# Exploring a minibinder for an Aedini glycolipid transfer protein domain

The target is a glycolipid transfer protein domain-containing protein from Aedini.

Target sequence: MPEEKFDLQKVQSHFEQCPVGDDDIFIDPYLEAFRELNKFLSVMGTVFGFICNEIKEKVRILESLRQDQNHGTHFETVRKMMDYETSNGLVNKKGYISGCRTMQRLHRGLNFIYEFLKRLSELETADAKTSGICQAAYNDTLAEFHPWIIRKGALMAMYSLTTRDELLGKMCDDANATLKLLPEMLHTGRGVYDRTHTLYTNYGLHGLP

Starting binder: KELTKEEFLDEAEAQVKDSAKQFKKDNPNASPELKKSFIKAAVFLFKKDYPDYADDKVLIAKLEKYLKKLLQ

Structure prediction before any mutation:
């Protein structure tokens, strides 16, 4: 049951609020952008069921860390989170679900969402099939991090995806409106992705389990 | 693939074991909702791979029970 429509302008606005200083990312607007992106995934039906719930779980974990009365201030930005968790030996601490490990999963999810939406926007005709480019985007970005059952199930479910314009019309009022809004949202989202990626590189945190 | 019900369960259980292990590693203390999503994805896959057993509610329930046990 759809509760709210996906709104590309909200995603754009949240991504615009993410950058802080020269190289850092506010976590609150990052999470709000993901909440909005997840509405798109849920509208596409059971095809993205596990991916949607995986994103929802990771958003909830980071929000819980952010709202902690004693430690929440450490999770205001990605740099603060990385400083706190690396300095205190928390990144891989047994019994603790680290923000660094959790956000890495969202970072991978953003790569998939970016690549899928970009390739969707590049399809030349309204009735072009979308399953192939979705499968390719998934395989290029997220599939390597999923268990075999999830990977195979997702790829099989993607055969049920509809045409370019039917999918684009689910995002906004119609497909043409969506095609006009996507380039700026993708550009701004890529900037957030690149900043986050650079932080993970600088802290040596890309290889988390 | 022509399998008996017992062979189906043996094959299904063998195939889910490693994926469940990776799921638990990737998602420590996973919520009931995420665990349910993993189980649904696994059942979806096996119904597509073994359509002769897709409507056998008893057999599917046995697979779901095994998956719930693995994810504890």
């Amino acid at each position: 049951m759809p509760e709210e429509k996906f709104d590309l302008q909200k995603v754009q606005s949240h991504f615009e609020q993410c950058p802080v200083g020269d190289d850092d990312i506010f976590i609150d607007p990052y999470l709000e952008a993901f909440r909005e992106l997840n509405k798109f995934l849920s509208v596409m039906g059971t095809v993205f069921g596990f991916i949607c719930n995986e994103i929802k779980e990771k958003v909830r974990i980071l929000e819980s860390l952010r709202q902690d009365q004693n430690h929440g201030t450490h999770f205001e930005t990605v740099r603060k989170m990385m400083d706190y968790e690396t300095s205190n030996g928390l990144v891989n601490k047994k019994g603790y679900i680290s923000g660094c490990r959790t956000m890495q999963r969202l970072h991978r999810g953003l790569n998939f969402i970016y690549e899928f939406l970009k390739r969707l926007s590049e399809l030349e005709t309204a009735d072009a099939k979308t399953s192939g480019i979705c499968q390719a985007a998934y395989n290029d970005t997220l599939a390597e991090f999923h268990p075999w059952i999830i990977r195979k199930g997702a790829l099989m479910a993607m055969y049920s995806l509809t045409t370019r314009d039917e999918l684009l019309g689910k995002m906004c009022d119609d497909a043409n409106a969506t095609l006009k809004l996507l380039p700026e949202m993708l550009h701004t989202g890529r900037g957030v992705y690149d900043r986050t990626h650079t932080l993970y590189t600088n802290y040596g945190l890309h290889g988390l389990p | 693939k022509e399998l008996t019900k017992e062979e189906f369960l043996d094959e299904a259980e063998a195939q889910v074991k490693d994926s469940a292990k990776q799921f638990k590693k990737d998602n420590p203390n996973a919520s009931p909702e995420l665990k349910k999503s993993f189980i649904k994805a696994a059942v979806f896959l096996f119904k597509k791979d073994y359509p002769d057993y897709a409507d056998d509610k008893v057999l599917i329930a046995k697979l779901e029970k095994y998956l719930k046990k693995l994810l504890q």

Every structure and outcome here comes from computation rather than measurement.

## Contacts from both binder helices

Q: What does S19F+L34P do to the starting binder?

A: It ranks far worse, and no reliable bound structure emerges. The binder's S19, in helix 1, had hydrogen bonded to the backbone of target W148 and I149, while L34, in helix 2, lay against target F50, N53, E54 and E57. Phenylalanine lacks serine's hydroxyl and proline can disrupt a helix, so either could be responsible.

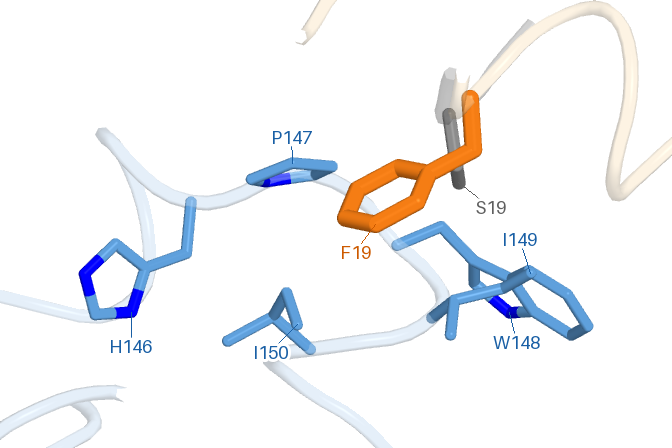
S19F laid onto the earlier pose near target H146 to I150, with the old side chain gray, the new one orange and target residues blue. Here and below, any dashes link polar atoms that lie close in one sampled model; some don't hold up in repeat predictions, and the text doesn't count them.

Q: How does D26N+L34H fare?

A: This pair also ranks far worse, with no dependable placement. Asparagine removes the charge behind binder D26's salt bridge to target R105. Histidine puts a polar ring where leucine met target F50, plausibly a poor match.

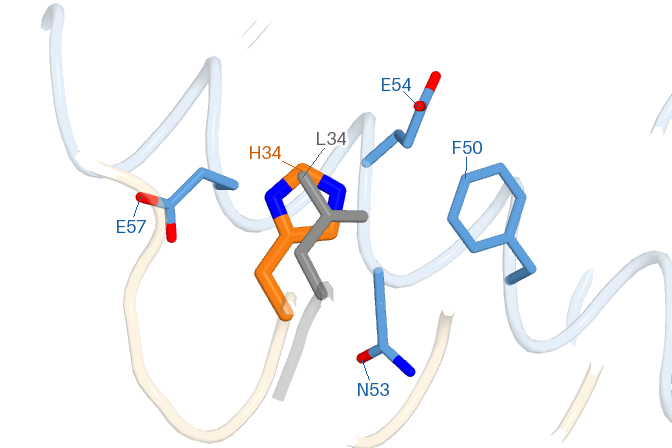
L34H with target F50, N53, E54 and E57.

## The end of helix 1 and the loop

Q: What happens with K25V?

A: The design ranks better and becomes the parent sequence. Lysine and valine, late in helix 1, make the same backbone hydrogen bond to target R101, so the contacts leave the gain unexplained.

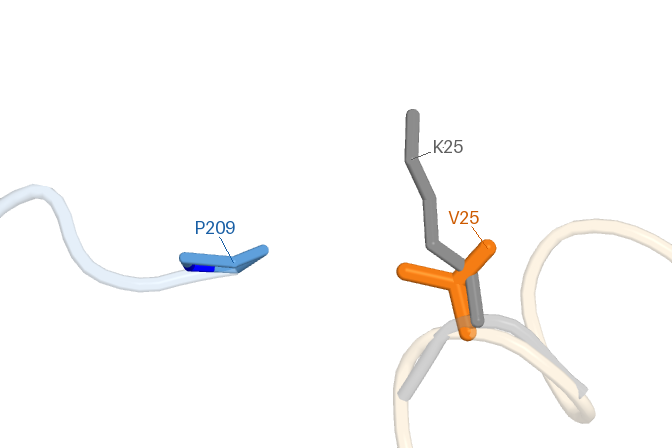
K25V with target P209.

Q: What comes of N27H+D49L?

A: Together they rank better, and both join the parent sequence. In the binder's loop, H27 keeps asparagine's hydrogen bond to target K58 and also rests against target E54. In helix 2, L49 gives up a salt bridge to target K152 and only grazes target M156. The added loop contact may help, but neither change is tested alone.

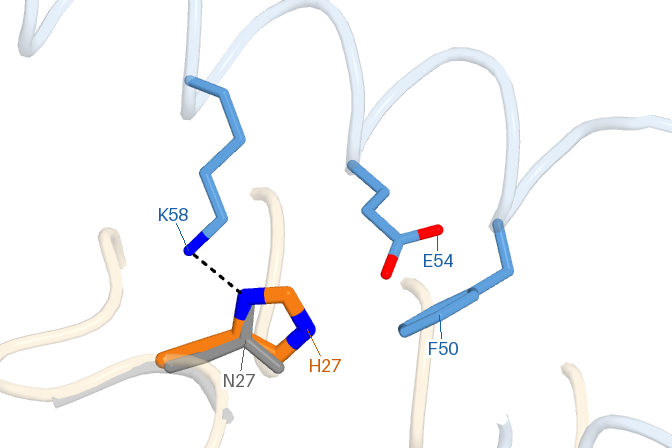
N27H with target F50, E54 and K58.

Q: Where does S19L+S31K land?

A: It ranks far worse than the parent sequence, without a credible pose. Leucine cannot reproduce S19's hydrogen bond to the target backbone at I149. Lysine replaces a loop serine that bonded to target E57. Its charge looks complementary, but its length may not suit the spot.

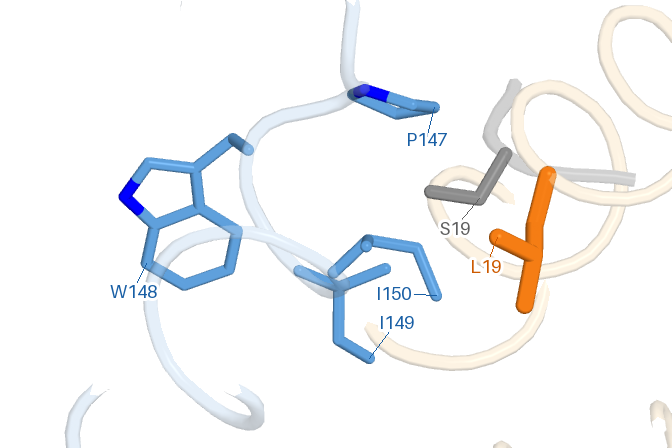
S19L with target P147 to I150.

## Around target W148 and I149

Q: What is the effect of Q15H+V16A?

A: The ranking is better, and the parent sequence takes both changes. In helix 1, H15 leans on target W148 as glutamine did, while A16 keeps only a faint contact with target I149. Binder A42 now also meets I149. A ring beside tryptophan and a smaller neighbor might let the helices settle more closely.

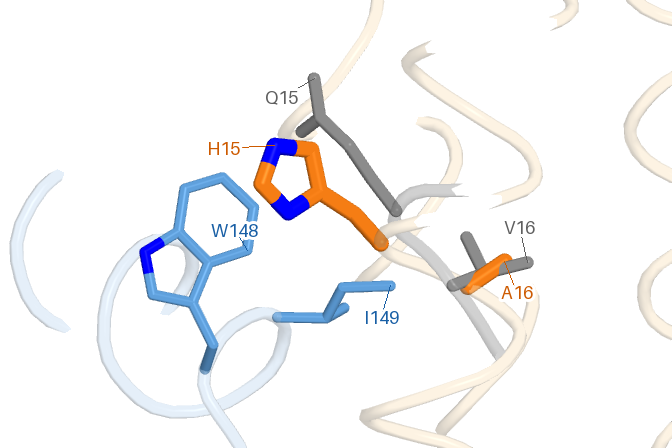
Q15H+V16A with target W148 and I149.

Q: How about E33S+L45I?

A: This variant ranks far worse. Binder position 33 only brushes target N53, before and after. Further along helix 2, I45 keeps leucine's contacts with target I149, K152, G153 and M156 but loses W148, which binder L49 now reaches. Isoleucine branches closer to the backbone and may fit less well, though E33S could contribute.

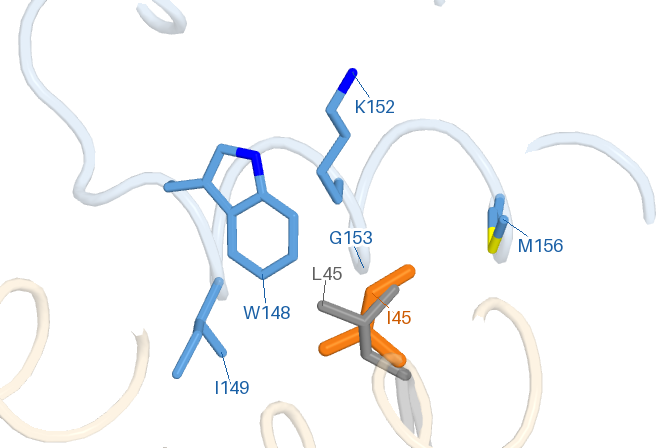
L45I with target W148, I149, K152, G153 and M156.

## Beside target F50 and P147

Q: What does H27F+L34I do?

A: It ranks far worse, and its position on the target is uncertain. Phenylalanine cannot make H27's side-chain hydrogen bonds, which reached target E54 and K58. Isoleucine keeps binder position 34 hydrophobic but reshapes it beside target F50. Either could explain the drop.

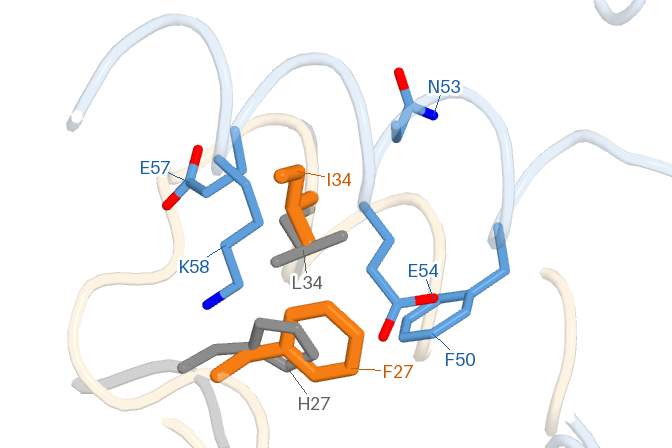
H27F+L34I laid onto the earlier pose, with target F50, N53, E54, E57 and K58.

Q: How does F8A+Q22E compare?

A: It ranks better and is carried forward as the parent sequence. Position 8, in helix 1, has no lasting target contact in either form. E22 stays against target P147 but loses glutamine's hydrogen bond to the backbone of target F145. Binder H15 gains contact with target I149, while L45 and F46 lose contact with target M156 and I149, respectively. These shifts offer no clear explanation.

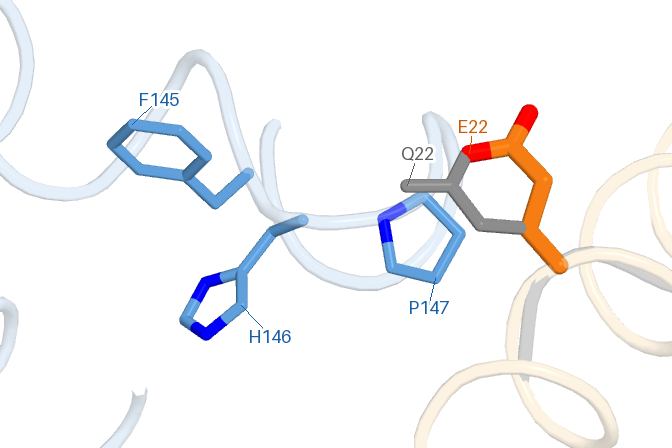
Q22E with target F145, H146 and P147.

Q: And E22L+F38Y?

A: The result ranks far worse, although the contacts at both positions persist. L22 still meets target P147, and Y38, in helix 2, still meets target F50 and I150. Burying tyrosine's hydroxyl among hydrophobic residues could be costly, as could losing the charge at 22.

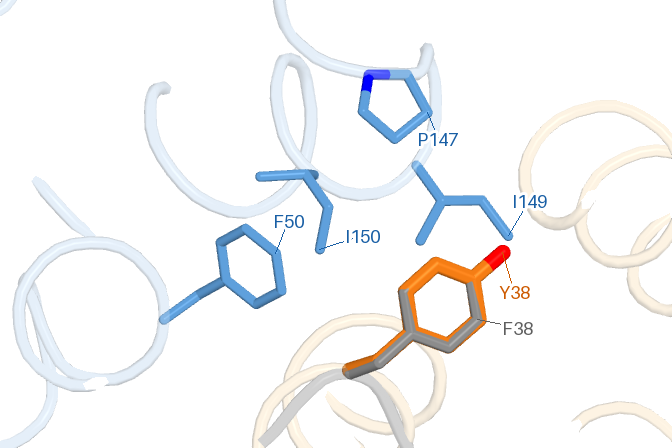
F38Y with target F50, P147, I149 and I150.

## The loop and its surroundings

Q: What follows from D26Y?

A: It ranks about the same, so the parent sequence keeps D26. Tyrosine retains the backbone hydrogen bond to target K58 and trades the R105 salt bridge for packing against target R105, F145, H146, P147 and P209. The wider contact may simply offset the lost charge pair.

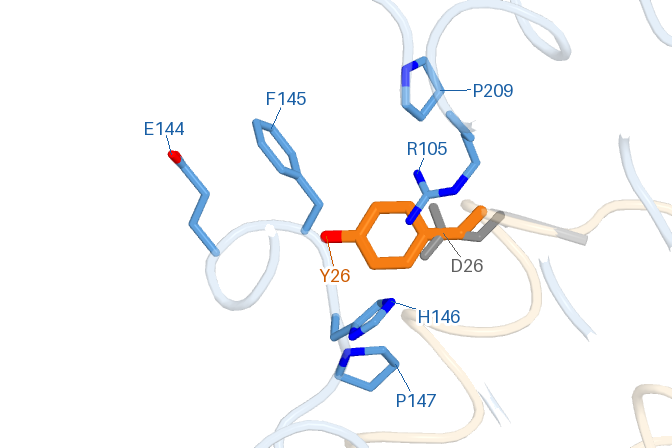
D26Y with target R105, E144 to P147 and P209.

Q: How does A30G+K48M turn out?

A: The pair ranks worse. Binder position 30 still skims target E57, and M48, in helix 2, sits against target M156 as lysine did. Those contacts do not account for the decline, though glycine may loosen the loop.

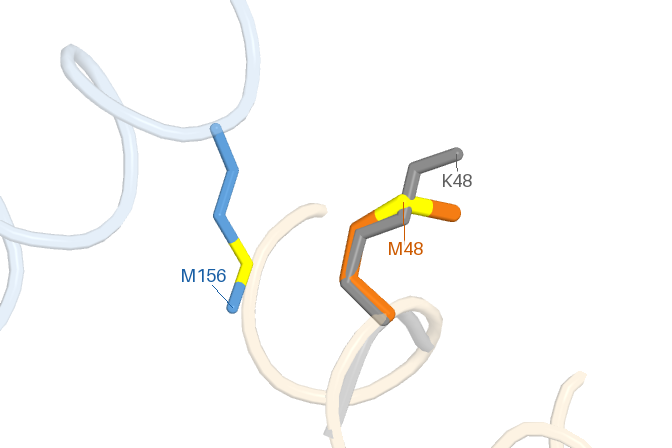
K48M with target M156.

Q: What about N29Y?

A: The ranking is essentially unchanged, and the parent sequence stands. The loop asparagine only grazed target E57 and I97, whereas tyrosine rests on target G95 and I97. Meanwhile, binder P28 loses I97 and S19 loses its bond to the target's W148 backbone, perhaps cancelling any benefit.

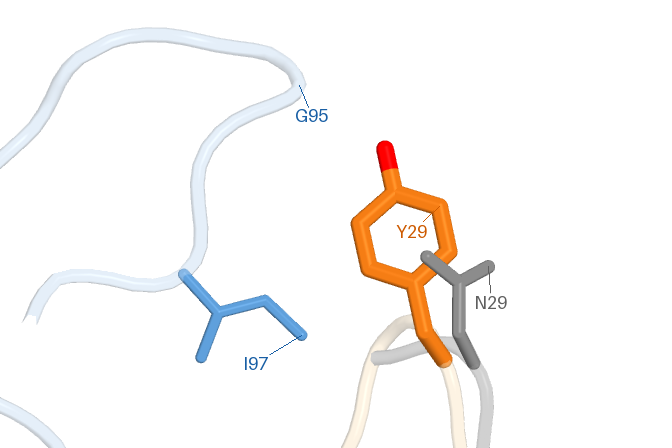
N29Y with target G95 and I97.

## Along target P147 to A157

Q: What does S19N+H27N bring?

A: It ranks far worse. Binder N19 still bonds to the backbone of target W148 and I149, and adds contact with target P147. Returning to N27 keeps the bond to target K58 but drops the contacts with E54. That loss may matter, or asparagine may crowd serine's site.

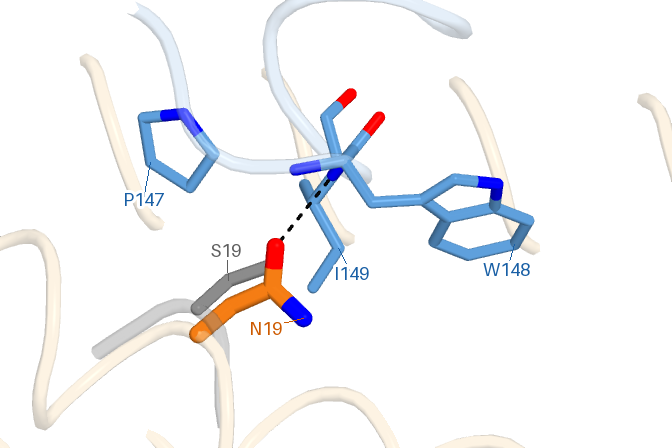
S19N with target P147, W148 and I149.

Q: Where does E22H+F44W rank?

A: Roughly level with the parent sequence, so neither change is kept. H22 bonds to the backbone of target F145 and adds H146 to its P147 contact. In helix 2, W44 extends phenylalanine's contacts with target G153, M156 and A157 to T46 and V47. Binder S19, however, loses its bond to target W148, and the extra surface brings no net gain.

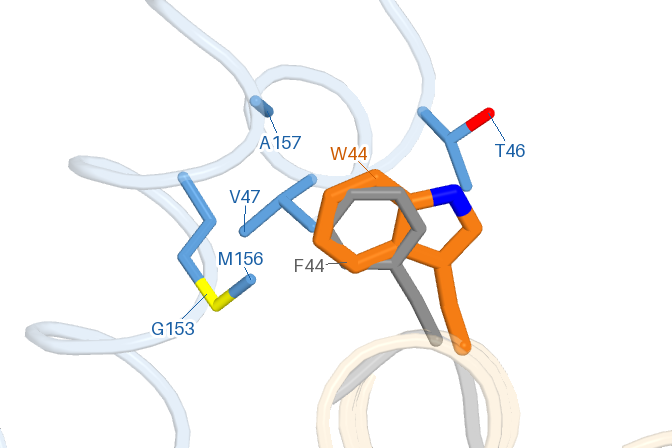
F44W with target T46, V47, G153, M156 and A157.

## The interface as a whole

The best design combines F8A+Q15H+V16A+Q22E+K25V+N27H+D49L. It ranks far better than the start, and its interface is predicted with confidence.

Final binder: KELTKEEALDEAEAHAKDSAKEFKVDHPNASPELKKSFIKAAVFLFKKLYPDYADDKVLIAKLEKYLKKLLQ

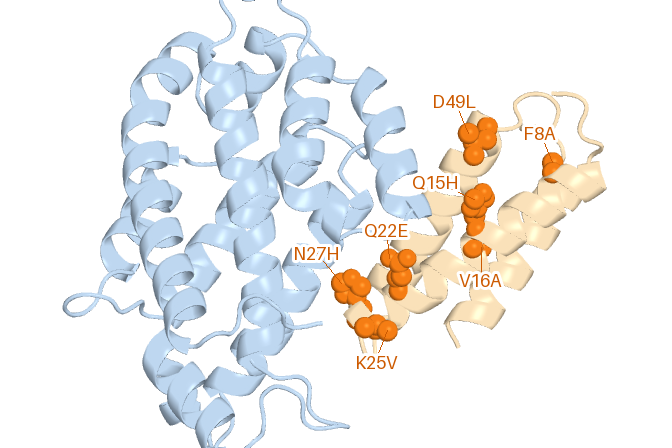
The whole final complex, with the target pale blue, the binder pale orange and side chains that differ from the start as orange spheres.

The predictions favor hydrophobic coverage of two target patches. Binder F23, L34 and F38 gather around target F50. Binder H15, A42 and L45 cover the W148 and I149 region, with F44 and K48 continuing to target M156.

They also favor precise polar contacts: a small serine at binder position 19 for the target backbone, histidine at 27 for target E54 and K58, and serine at 31 for target E57. Position 26 accepts either aspartate or tyrosine beside target R105.

The predictions argue against replacing S19, H27 or L34, and against L45I and F38Y, although each was tested alongside another change and cannot be blamed alone. Larger aromatic residues at 26, 29 and 44 reach more of the target, but those designs rank no better.